Designing a minibinder against a methylated-DNA–protein-cysteine methyltransferase

A tryptophan on a helix is the landmark of this site, with a proline, an arginine and an aspartate on the same helix and glycine-containing loops nearby. The target is a methylated-DNA–protein-cysteine methyltransferase from unclassified Myxococcales, possibly a single domain of it. Every structure here is a prediction, and all statements about binding are inferred from those predictions without any measurement.

Target sequence: MSSSRAAPEIWTVDRLGTALPLLISLDEEDAIVHISLGGRLAPLERFASRHRARLRVETRKTAARRQLVEYFAGRRRRFDLRVRLLGTPFQREAWRALVEIPYGETRSYAQQAERLGNIAASRAVGRANALNPVPIVVPCHRVIGHDGGLTGFGGGLPAKRWLLDLEDPQRSLFVTSPRIRAAGRVEAVAAG

Starting binder, 63 residues in three helices: MSYEERLQKAFIEAILELERIRQKTKDKEIRRELSKIIRKLMEIYFKLFPDGWDELEEAYRKR

In silico complex, binder last:
Amino acid sequence: MSSSRAAPEIWTVDRLGTALPLLISLDEEDAIVHISLGGRLAPLERFASRHRARLRVETRKTAARRQLVEYFAGRRRRFDLRVRLLGTPFQREAWRALVEIPYGETRSYAQQAERLGNIAASRAVGRANALNPVPIVVPCHRVIGHDGGLTGFGGGLPAKRWLLDLEDPQRSLFVTSPRIRAAGRVEAVAAG
Amino acid sequence: MSYEERLQKAFIEAILELERIRQKTKDKEIRRELSKIIRKLMEIYFKLFPDGWDELEEAYRKR
Repeated sequence: MSSSRAAPEIWTVDRLGTALPLLISLDEEDAIVHISLGGRLAPLERFASRHRARLRVETRKTAARRQLVEYFAGRRRRFDLRVRLLGTPFQREAWRALVEIPYGETRSYAQQAERLGNIAASRAVGRANALNPVPIVVPCHRVIGHDGGLTGFGGGLPAKRWLLDLEDPQRSLFVTSPRIRAAGRVEAVAAG
Repeated sequence: MSYEERLQKAFIEAILELERIRQKTKDKEIRRELSKIIRKLMEIYFKLFPDGWDELEEAYRKR
């Protein structure tokens, strides 16, 4: 089995010079499969190898490129993009729940675990979020510690802080619930 | 240490120092302005040091 086998999937890789550098990878149907924060090739190469994909570097005018450029410019708050989530069933469930968190809002790890039907799964949610292959579009940066602290290991903290500051530069550590100032009361809040 | 390495280290130190100050500051307007400055410093850092992502992330973890 030296040279002949089923042809590997081709992912096209586009480098964006946004304020945080990105490599975005699209499958053959133009769904986003990976975003490398920092524009780093090595994490993308490991991910592509794990999923038996080959990489072709190609700058194209895509909806993904346009919408991410608009997002970093502060002109876009929601994405209308197709995303293909490669992961375990639990990981995909956790990542889909992230998409529900609106721009400028945050949730705790416990809140996300509770949404998944298991309040005790906060650590597993944290691990799944750290492995999110499509950050920003799948907004893992919007999940933070209960006290407002940024927790985690690996490559997310500077970017996470940058993205949170972009989305809500007025964030206050004195608010115990989203969007409510310390002086206010949360009475019969209808929208959430 | 090369001048480039010293410049990179100086950027990292400036970013982390301002982050530390921001965390202790209660004035909302000062925090807002610090956030803008930190974001701009990080943007410039990545333009000057496109391979410097790991160094910045490691420095954040150490503090």

Substitutions are always in the binder. Each trial is compared with the reference, which is the best design so far and initially the starting binder.

1. What does S35→A + R63→L do? S35, on the second helix, grazes target D165, and the terminal R63 has no steady contact. Result: the variant is expected to be a stronger binder and becomes the reference. A35 packs against target D165 and P169, and L63 brushes target V175. Binder R32 also reaches target P169, while binder W53 loses its packing on target R40. A snugger fit at 35 may help, but the two substitutions share the credit.

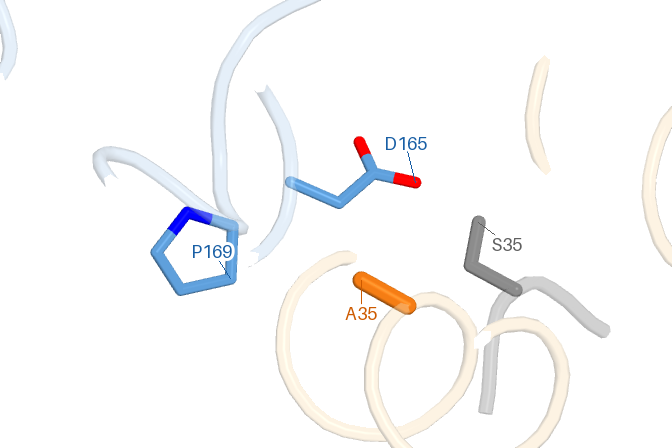
S35→A beside target D165 and P169, with the old side chain gray, the new one orange and target residues blue. Here and below, any dashes link polar atoms that lie close in one sampled model; the text counts only contacts that most of the models share.

2. How does E19→D + R22→N + E57→R + R61→V fare? On the first helix, E19 and R22 form salt bridges with target R161 and D165, respectively. On the third, E57 packs on target G156, L157 and P158 and hydrogen-bonds to the L157 backbone, while R61 skims target L157 and V175. Result: it is expected to be a much weaker binder. No reliable pose emerges. Disturbed charge pairing is plausible, but no single substitution can be blamed.

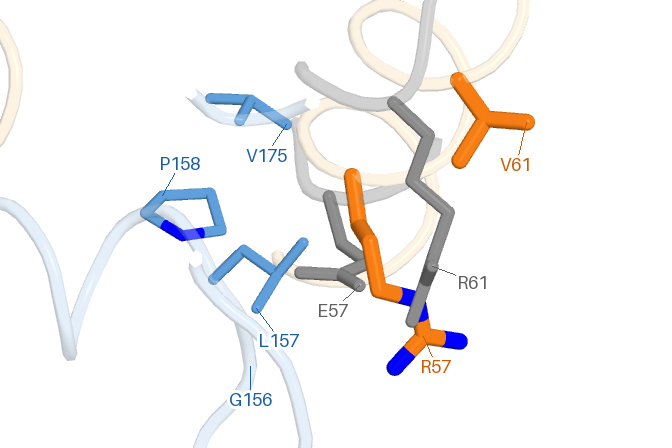
E57→R and R61→V, overlaid on the reference pose, near target G156, L157, P158 and V175.

3. What about E57→Y alone? E57 lies against target G156 to P158, bonded to the backbone of L157. Result: a much weaker binder is expected, and the model cannot place it with confidence. This spot probably suits a compact carboxylate that accepts a backbone hydrogen bond better than a bulky ring.

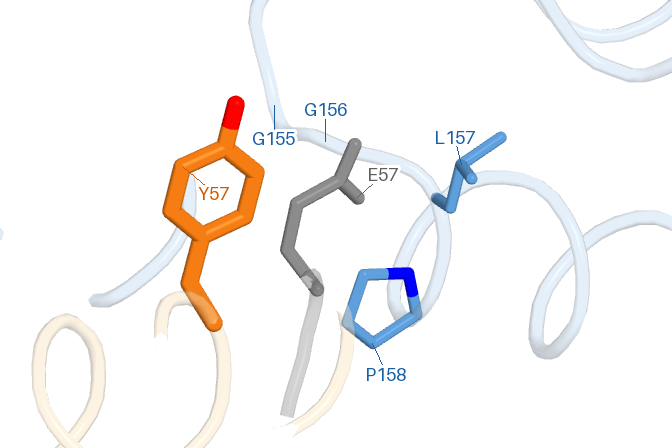
E57→Y beside target G155, G156, L157 and P158.

4. Does Q23→N matter? Q23, on the first helix, lightly touches target R161, L173 and V175. Result: the variant is expected to be a stronger binder and is carried forward. The shorter amide still grazes target R161 and L173, and such faint contacts do not explain the gain.

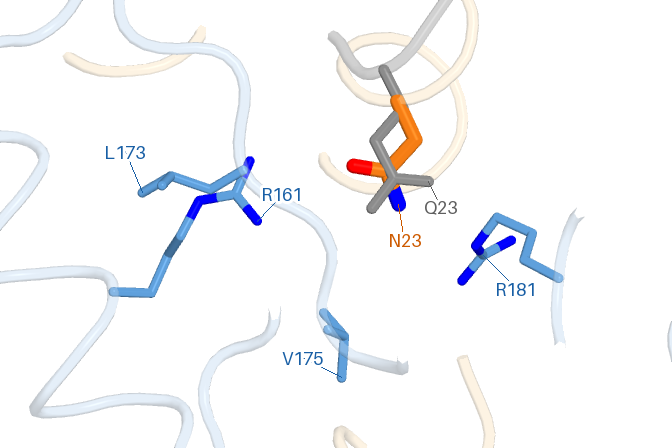
Q23→N with target R161, L173, V175 and R181.

5. What follows from F46→Y + D51→E + W53→Y + E57→D? F46, on the second helix, packs on target L20 and P21, and D51, in a loop, has no steady partner. W53, on the third helix, covers target L20, L37, G38, R40 and A159 and hydrogen-bonds to the G155 backbone. E57 rests on target G156 and P158. Result: this is expected to be a stronger binder, and it becomes the reference. Y46 keeps the same partners and E51 stays free. Y53 gives up target L20 and A159 but packs on G155 and keeps the bond to it, while D57 bonds to the target L157 backbone. Smaller side chains at 53 and 57 may fit the glycine loop better, though neither change is isolated.

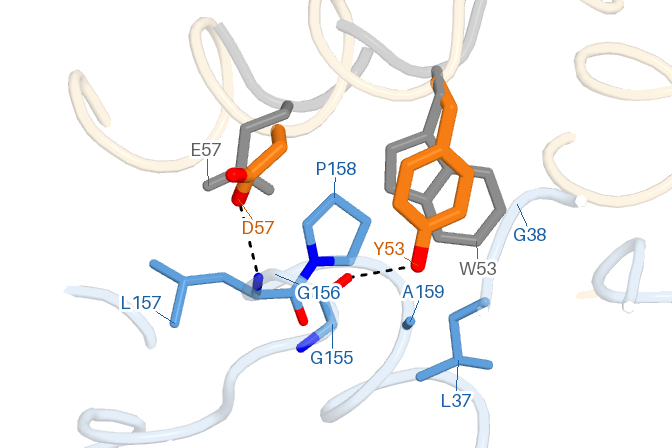
W53→Y and E57→D with target L37, G38, G155 to P158, and A159.

6. What is the effect of L56→I + R61→T? On the third helix, L56 packs on target P158 and R61 brushes target L157. Result: the design is expected to be a weaker binder. I56 only skims the proline and T61 has no steady contact. Binder M42 and Y60 lose their packing on target P158 and L157, respectively, although binder N23 gains a hydrogen bond to target R161. Looser nonpolar packing around the proline is a likely cause.

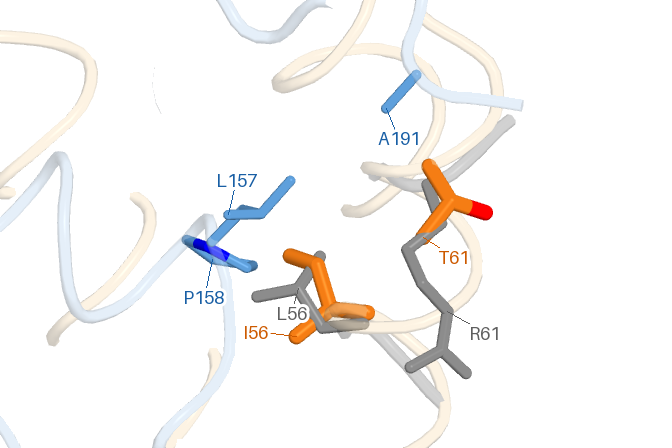
L56→I and R61→T with target L157, P158 and A191.

7. What happens with Y53→I? Y53 lies across target L37, G38, R40 and G155 and hydrogen-bonds to the G155 backbone. Result: a weaker binder is expected. I53 retains only target G38 and R40, and binder Y60 slips off target L157. Tyrosine and tryptophan both offer a broad ring and a hydrogen-bond donor, which isoleucine lacks and this position seems to need.

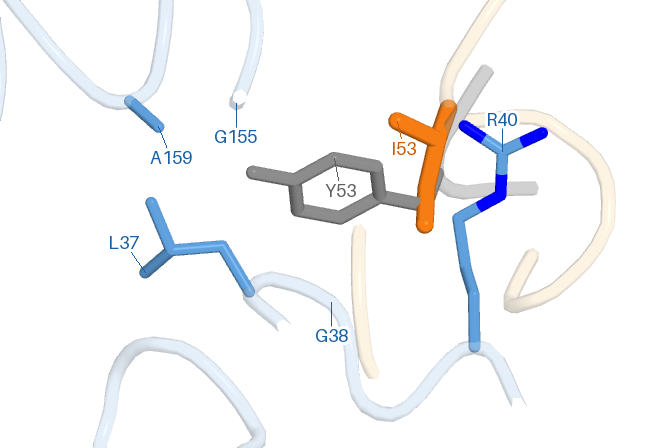
Y53→I among target L37, G38, R40, G155 and A159.

8. Does R20→K make a difference? Binder R20, on the first helix, has no steady target contact. Result: predicted binding is about the same, and the reference stays. K20 is equally uninvolved, as might be expected of a charge-preserving swap outside the interface.

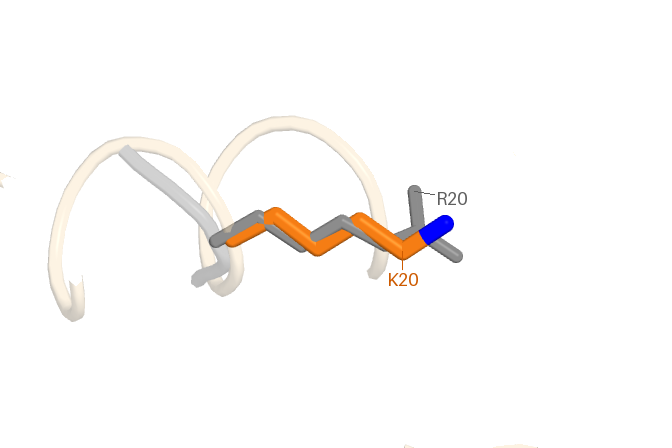
R20→K, with no target residue close enough to draw.

9. How does K26→L + L56→F + Y60→I + L63→I turn out? K26 sits in a loop without a steady partner. L56 packs on target P158, Y60 on target L157, P158 and V175, and L63 on target V175. Result: it is expected to be a far weaker binder, with no dependable pose. Reshaping both 56 and 60 may spoil the fit around the proline, but the effects cannot be separated.

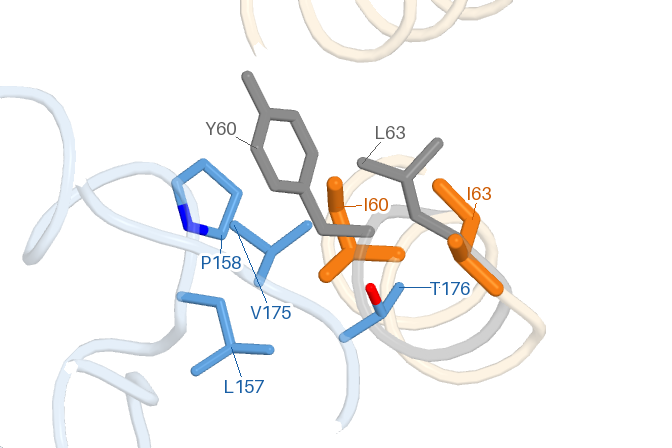
Y60→I and L63→I, overlaid on the reference pose, near target L157, P158, V175 and T176.

10. What comes of E19→D + R31→N? E19 pairs with target R161. R31, on the second helix, packs on target S172 and lies near the like charge of R161. Result: the variant is expected to be a weaker binder. D19 keeps the salt bridge, N31 loses contact, and binder N23 gains a hydrogen bond to target R161. The shorter acid or the lost packing may cost more than relieving the repulsion returns.

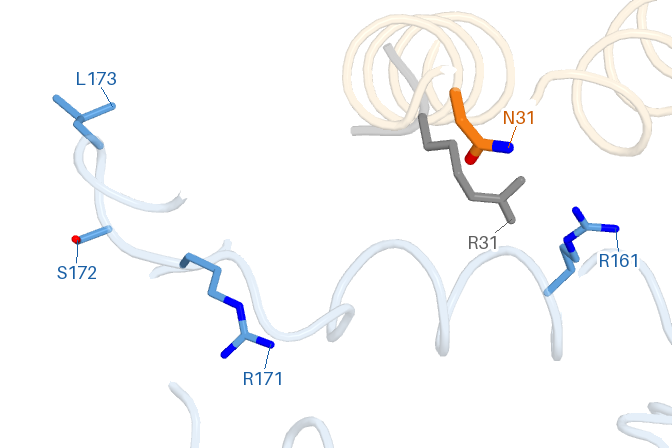
R31→N with target R161, R171, S172 and L173.

11. What does A35→H change? A35 sits against target D165 and P169. Result: a much weaker binder is expected. H35 packs on and hydrogen-bonds to target D165 but leaves P169. Binder R32 also loses target P169, binder R39 loses its backbone hydrogen bond with target W162, and binder Y60 loses target L157. The ring probably needs more room than alanine or serine, so one new bond comes at the price of contacts elsewhere.

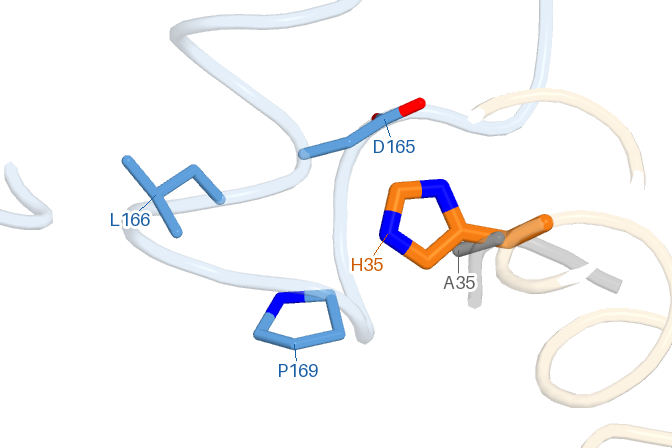
A35→H beside target D165, L166 and P169.

12. How does R22→Y + Y60→L compare? R22 packs on target R161, despite their like charge, and forms a salt bridge with target D165. Y60 covers target L157, P158 and V175. Result: this is expected to be a much weaker binder. Its placement is uncertain, and losing either the charge at 22 or the ring at 60 could be responsible.

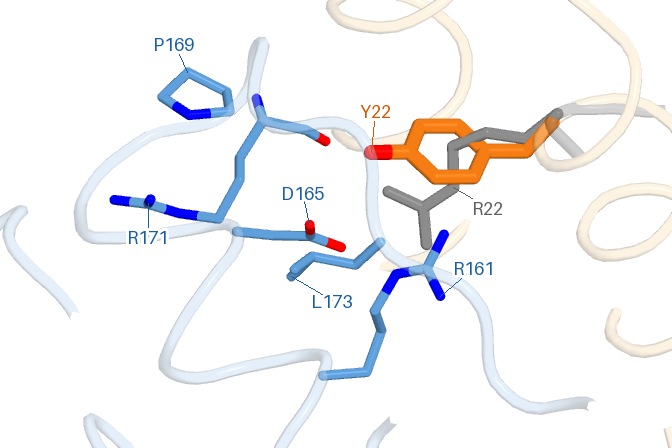
R22→Y, overlaid on the reference pose, near target R161, D165, P169, R171 and L173.

13. What about N23→Q + Y46→F + Y53→W + L63→Q? N23 grazes target R161 and L173 to V175, and Y46 packs on target L20 and P21. Y53 spans target L37, G38, R40 and G155, and L63 rests on target V175. Result: the design is expected to be a weaker binder. Q23 packs on target F174, F46 keeps its partners, and W53 regains target L20 and A159 with the G155 bond intact. Q63 only brushes target S177, while binder R31 gains a bond to the target Q170 backbone. The contacts give no clear cause, though the return to Q23 undoes the favorable change of trial 4.

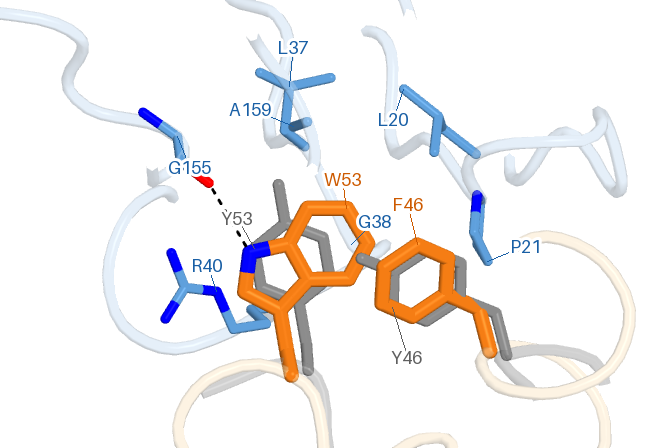
Y53→W and Y46→F with target L20, P21, L37, G38, R40, G155 and A159.

14. What does R22→D + D57→T do? R22 pairs with target D165 beside R161, and D57 packs on target G156 and P158 while bonding to the L157 backbone. Result: a weaker binder is expected. D22 pairs with target R161 instead, and T57 merely skims target G155, G156 and P158. The pose shifts, and binder R32 and A35 lose their packing on target P169 and D165. The new salt bridge apparently cannot make up for the lost anchors.

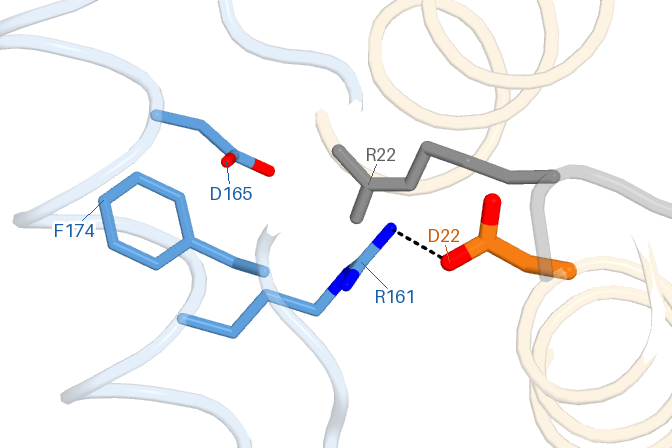
R22→D with target R161, D165 and F174.

15. How does R22→W + R31→H + D57→Q + R61→K fare? R22 pairs with target D165, R31 packs on target S172, D57 bonds to the target L157 backbone, and R61 grazes that leucine. Result: it is expected to be a far weaker binder, and no trustworthy pose is found. Losing the charges at 22 and 57 is a plausible cause, though unproven.

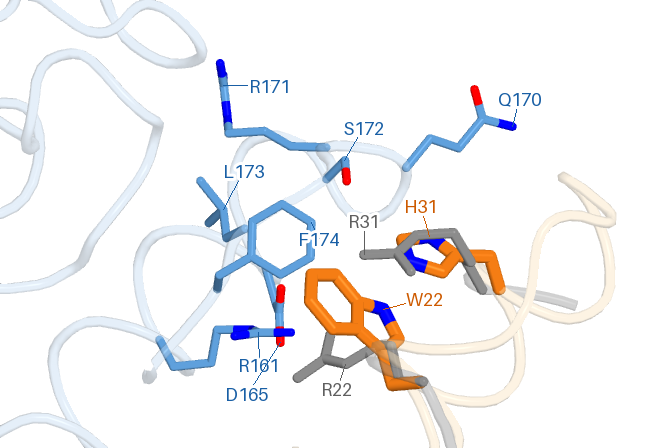
R31→H and R22→W, overlaid on the reference pose, near target R161, D165 and Q170 to F174.

16. What is the effect of E19→I + K28→E? E19 forms its salt bridge with target R161, and K28, early in the second helix, brushes target Q170. Result: the variant is expected to be a much weaker binder. I19 packs on target R161 but cannot pair with its charge, and E28 has no steady contact. The missing acid is the likelier cause, since binder R22 and R31 also bring positive charge near that arginine.

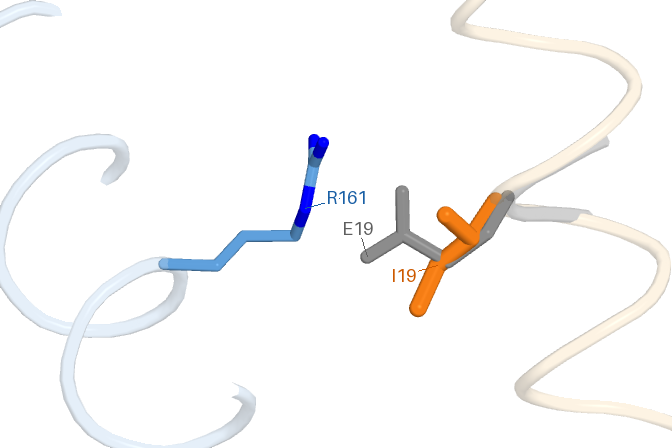
E19→I beside target R161.

17. Does Y3→E + E17→S matter? Both positions are on the first helix, and neither has a steady target contact. Result: this is expected to be a stronger binder and becomes the reference. E3 and S17 also stay clear of the target, so the contacts offer no explanation.

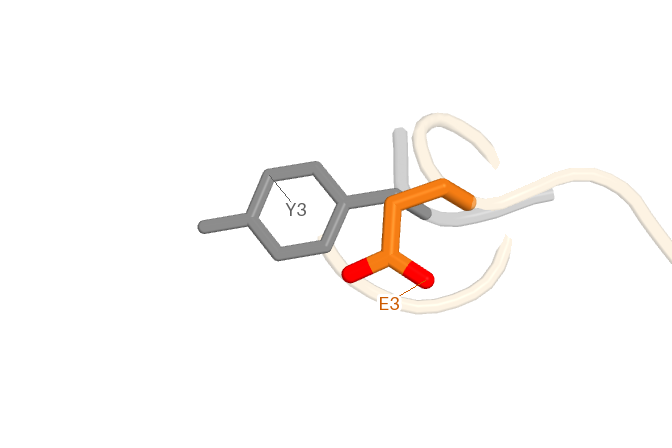
Y3→E, with no target residue near enough to draw.

18. What happens with R22→A + D57→W? R22 pairs with target D165, and D57 lies on target G156 and P158, bonded to the L157 backbone. Result: a much weaker binder is expected, with no convincing pose. Alanine cannot form the salt bridge, and a large ring at 57 probably fits poorly, as trial 3 also suggests.

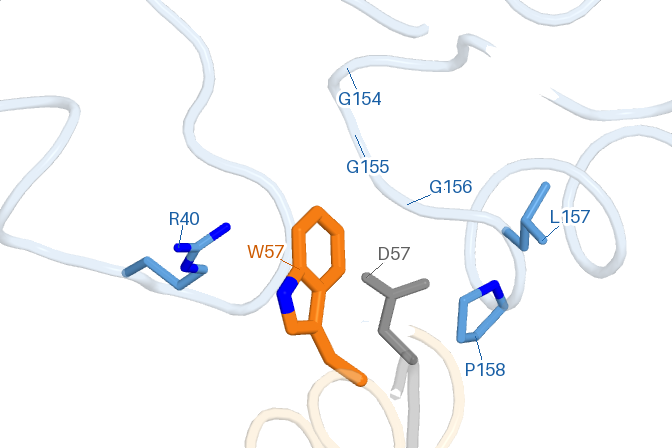
D57→W with target R40, G154, G155, G156, L157 and P158.

The best design overall comes from trial 17 and carries Y3→E + E17→S + Q23→N + S35→A + F46→Y + D51→E + W53→Y + E57→D + R63→L. It has a confidently predicted interface and is expected to be a much stronger binder than the starting design.

Final sequence: MSEEERLQKAFIEAILSLERIRNKTKDKEIRRELAKIIRKLMEIYYKLFPEGYDELDEAYRKL

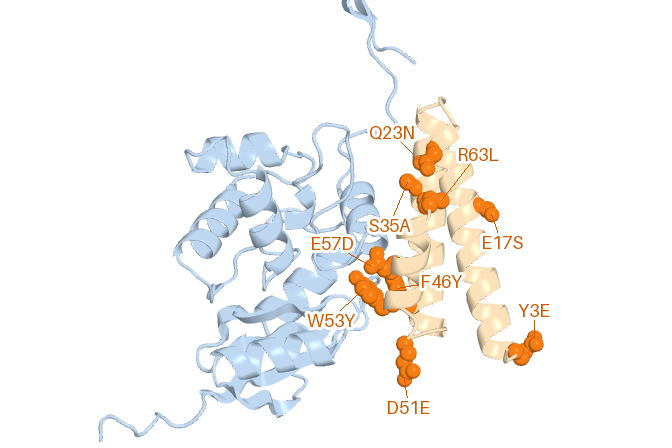
The whole final complex, with the target pale blue, the binder pale orange and side chains that differ from the start as orange spheres.

The predictions favor a binder that meets the target helix with complementary charges: glutamate at 19 for target R161 and arginine at 22 for target D165, with a small alanine at 35. Binder L56 and Y60 enclose target P158. Changes at 19, 22, 56 and 60 always come with other substitutions, so their individual roles remain inferred. Binder R39 and M42 on target W162, E43 on target A19, and D54 paired with target R40 persist from start to finish but are untested.

Along the target's loops, the predictions favor an aromatic ring at 46 over L20 and P21, an aromatic hydrogen-bond donor at 53 for G155, and an acid at 57 for the L157 backbone. They also prefer asparagine to glutamine at 23, for no evident reason. They disfavor bulky rings at 35 and 57, aliphatic replacements at 53 and 60, and removing or reversing the charges at 19 and 22.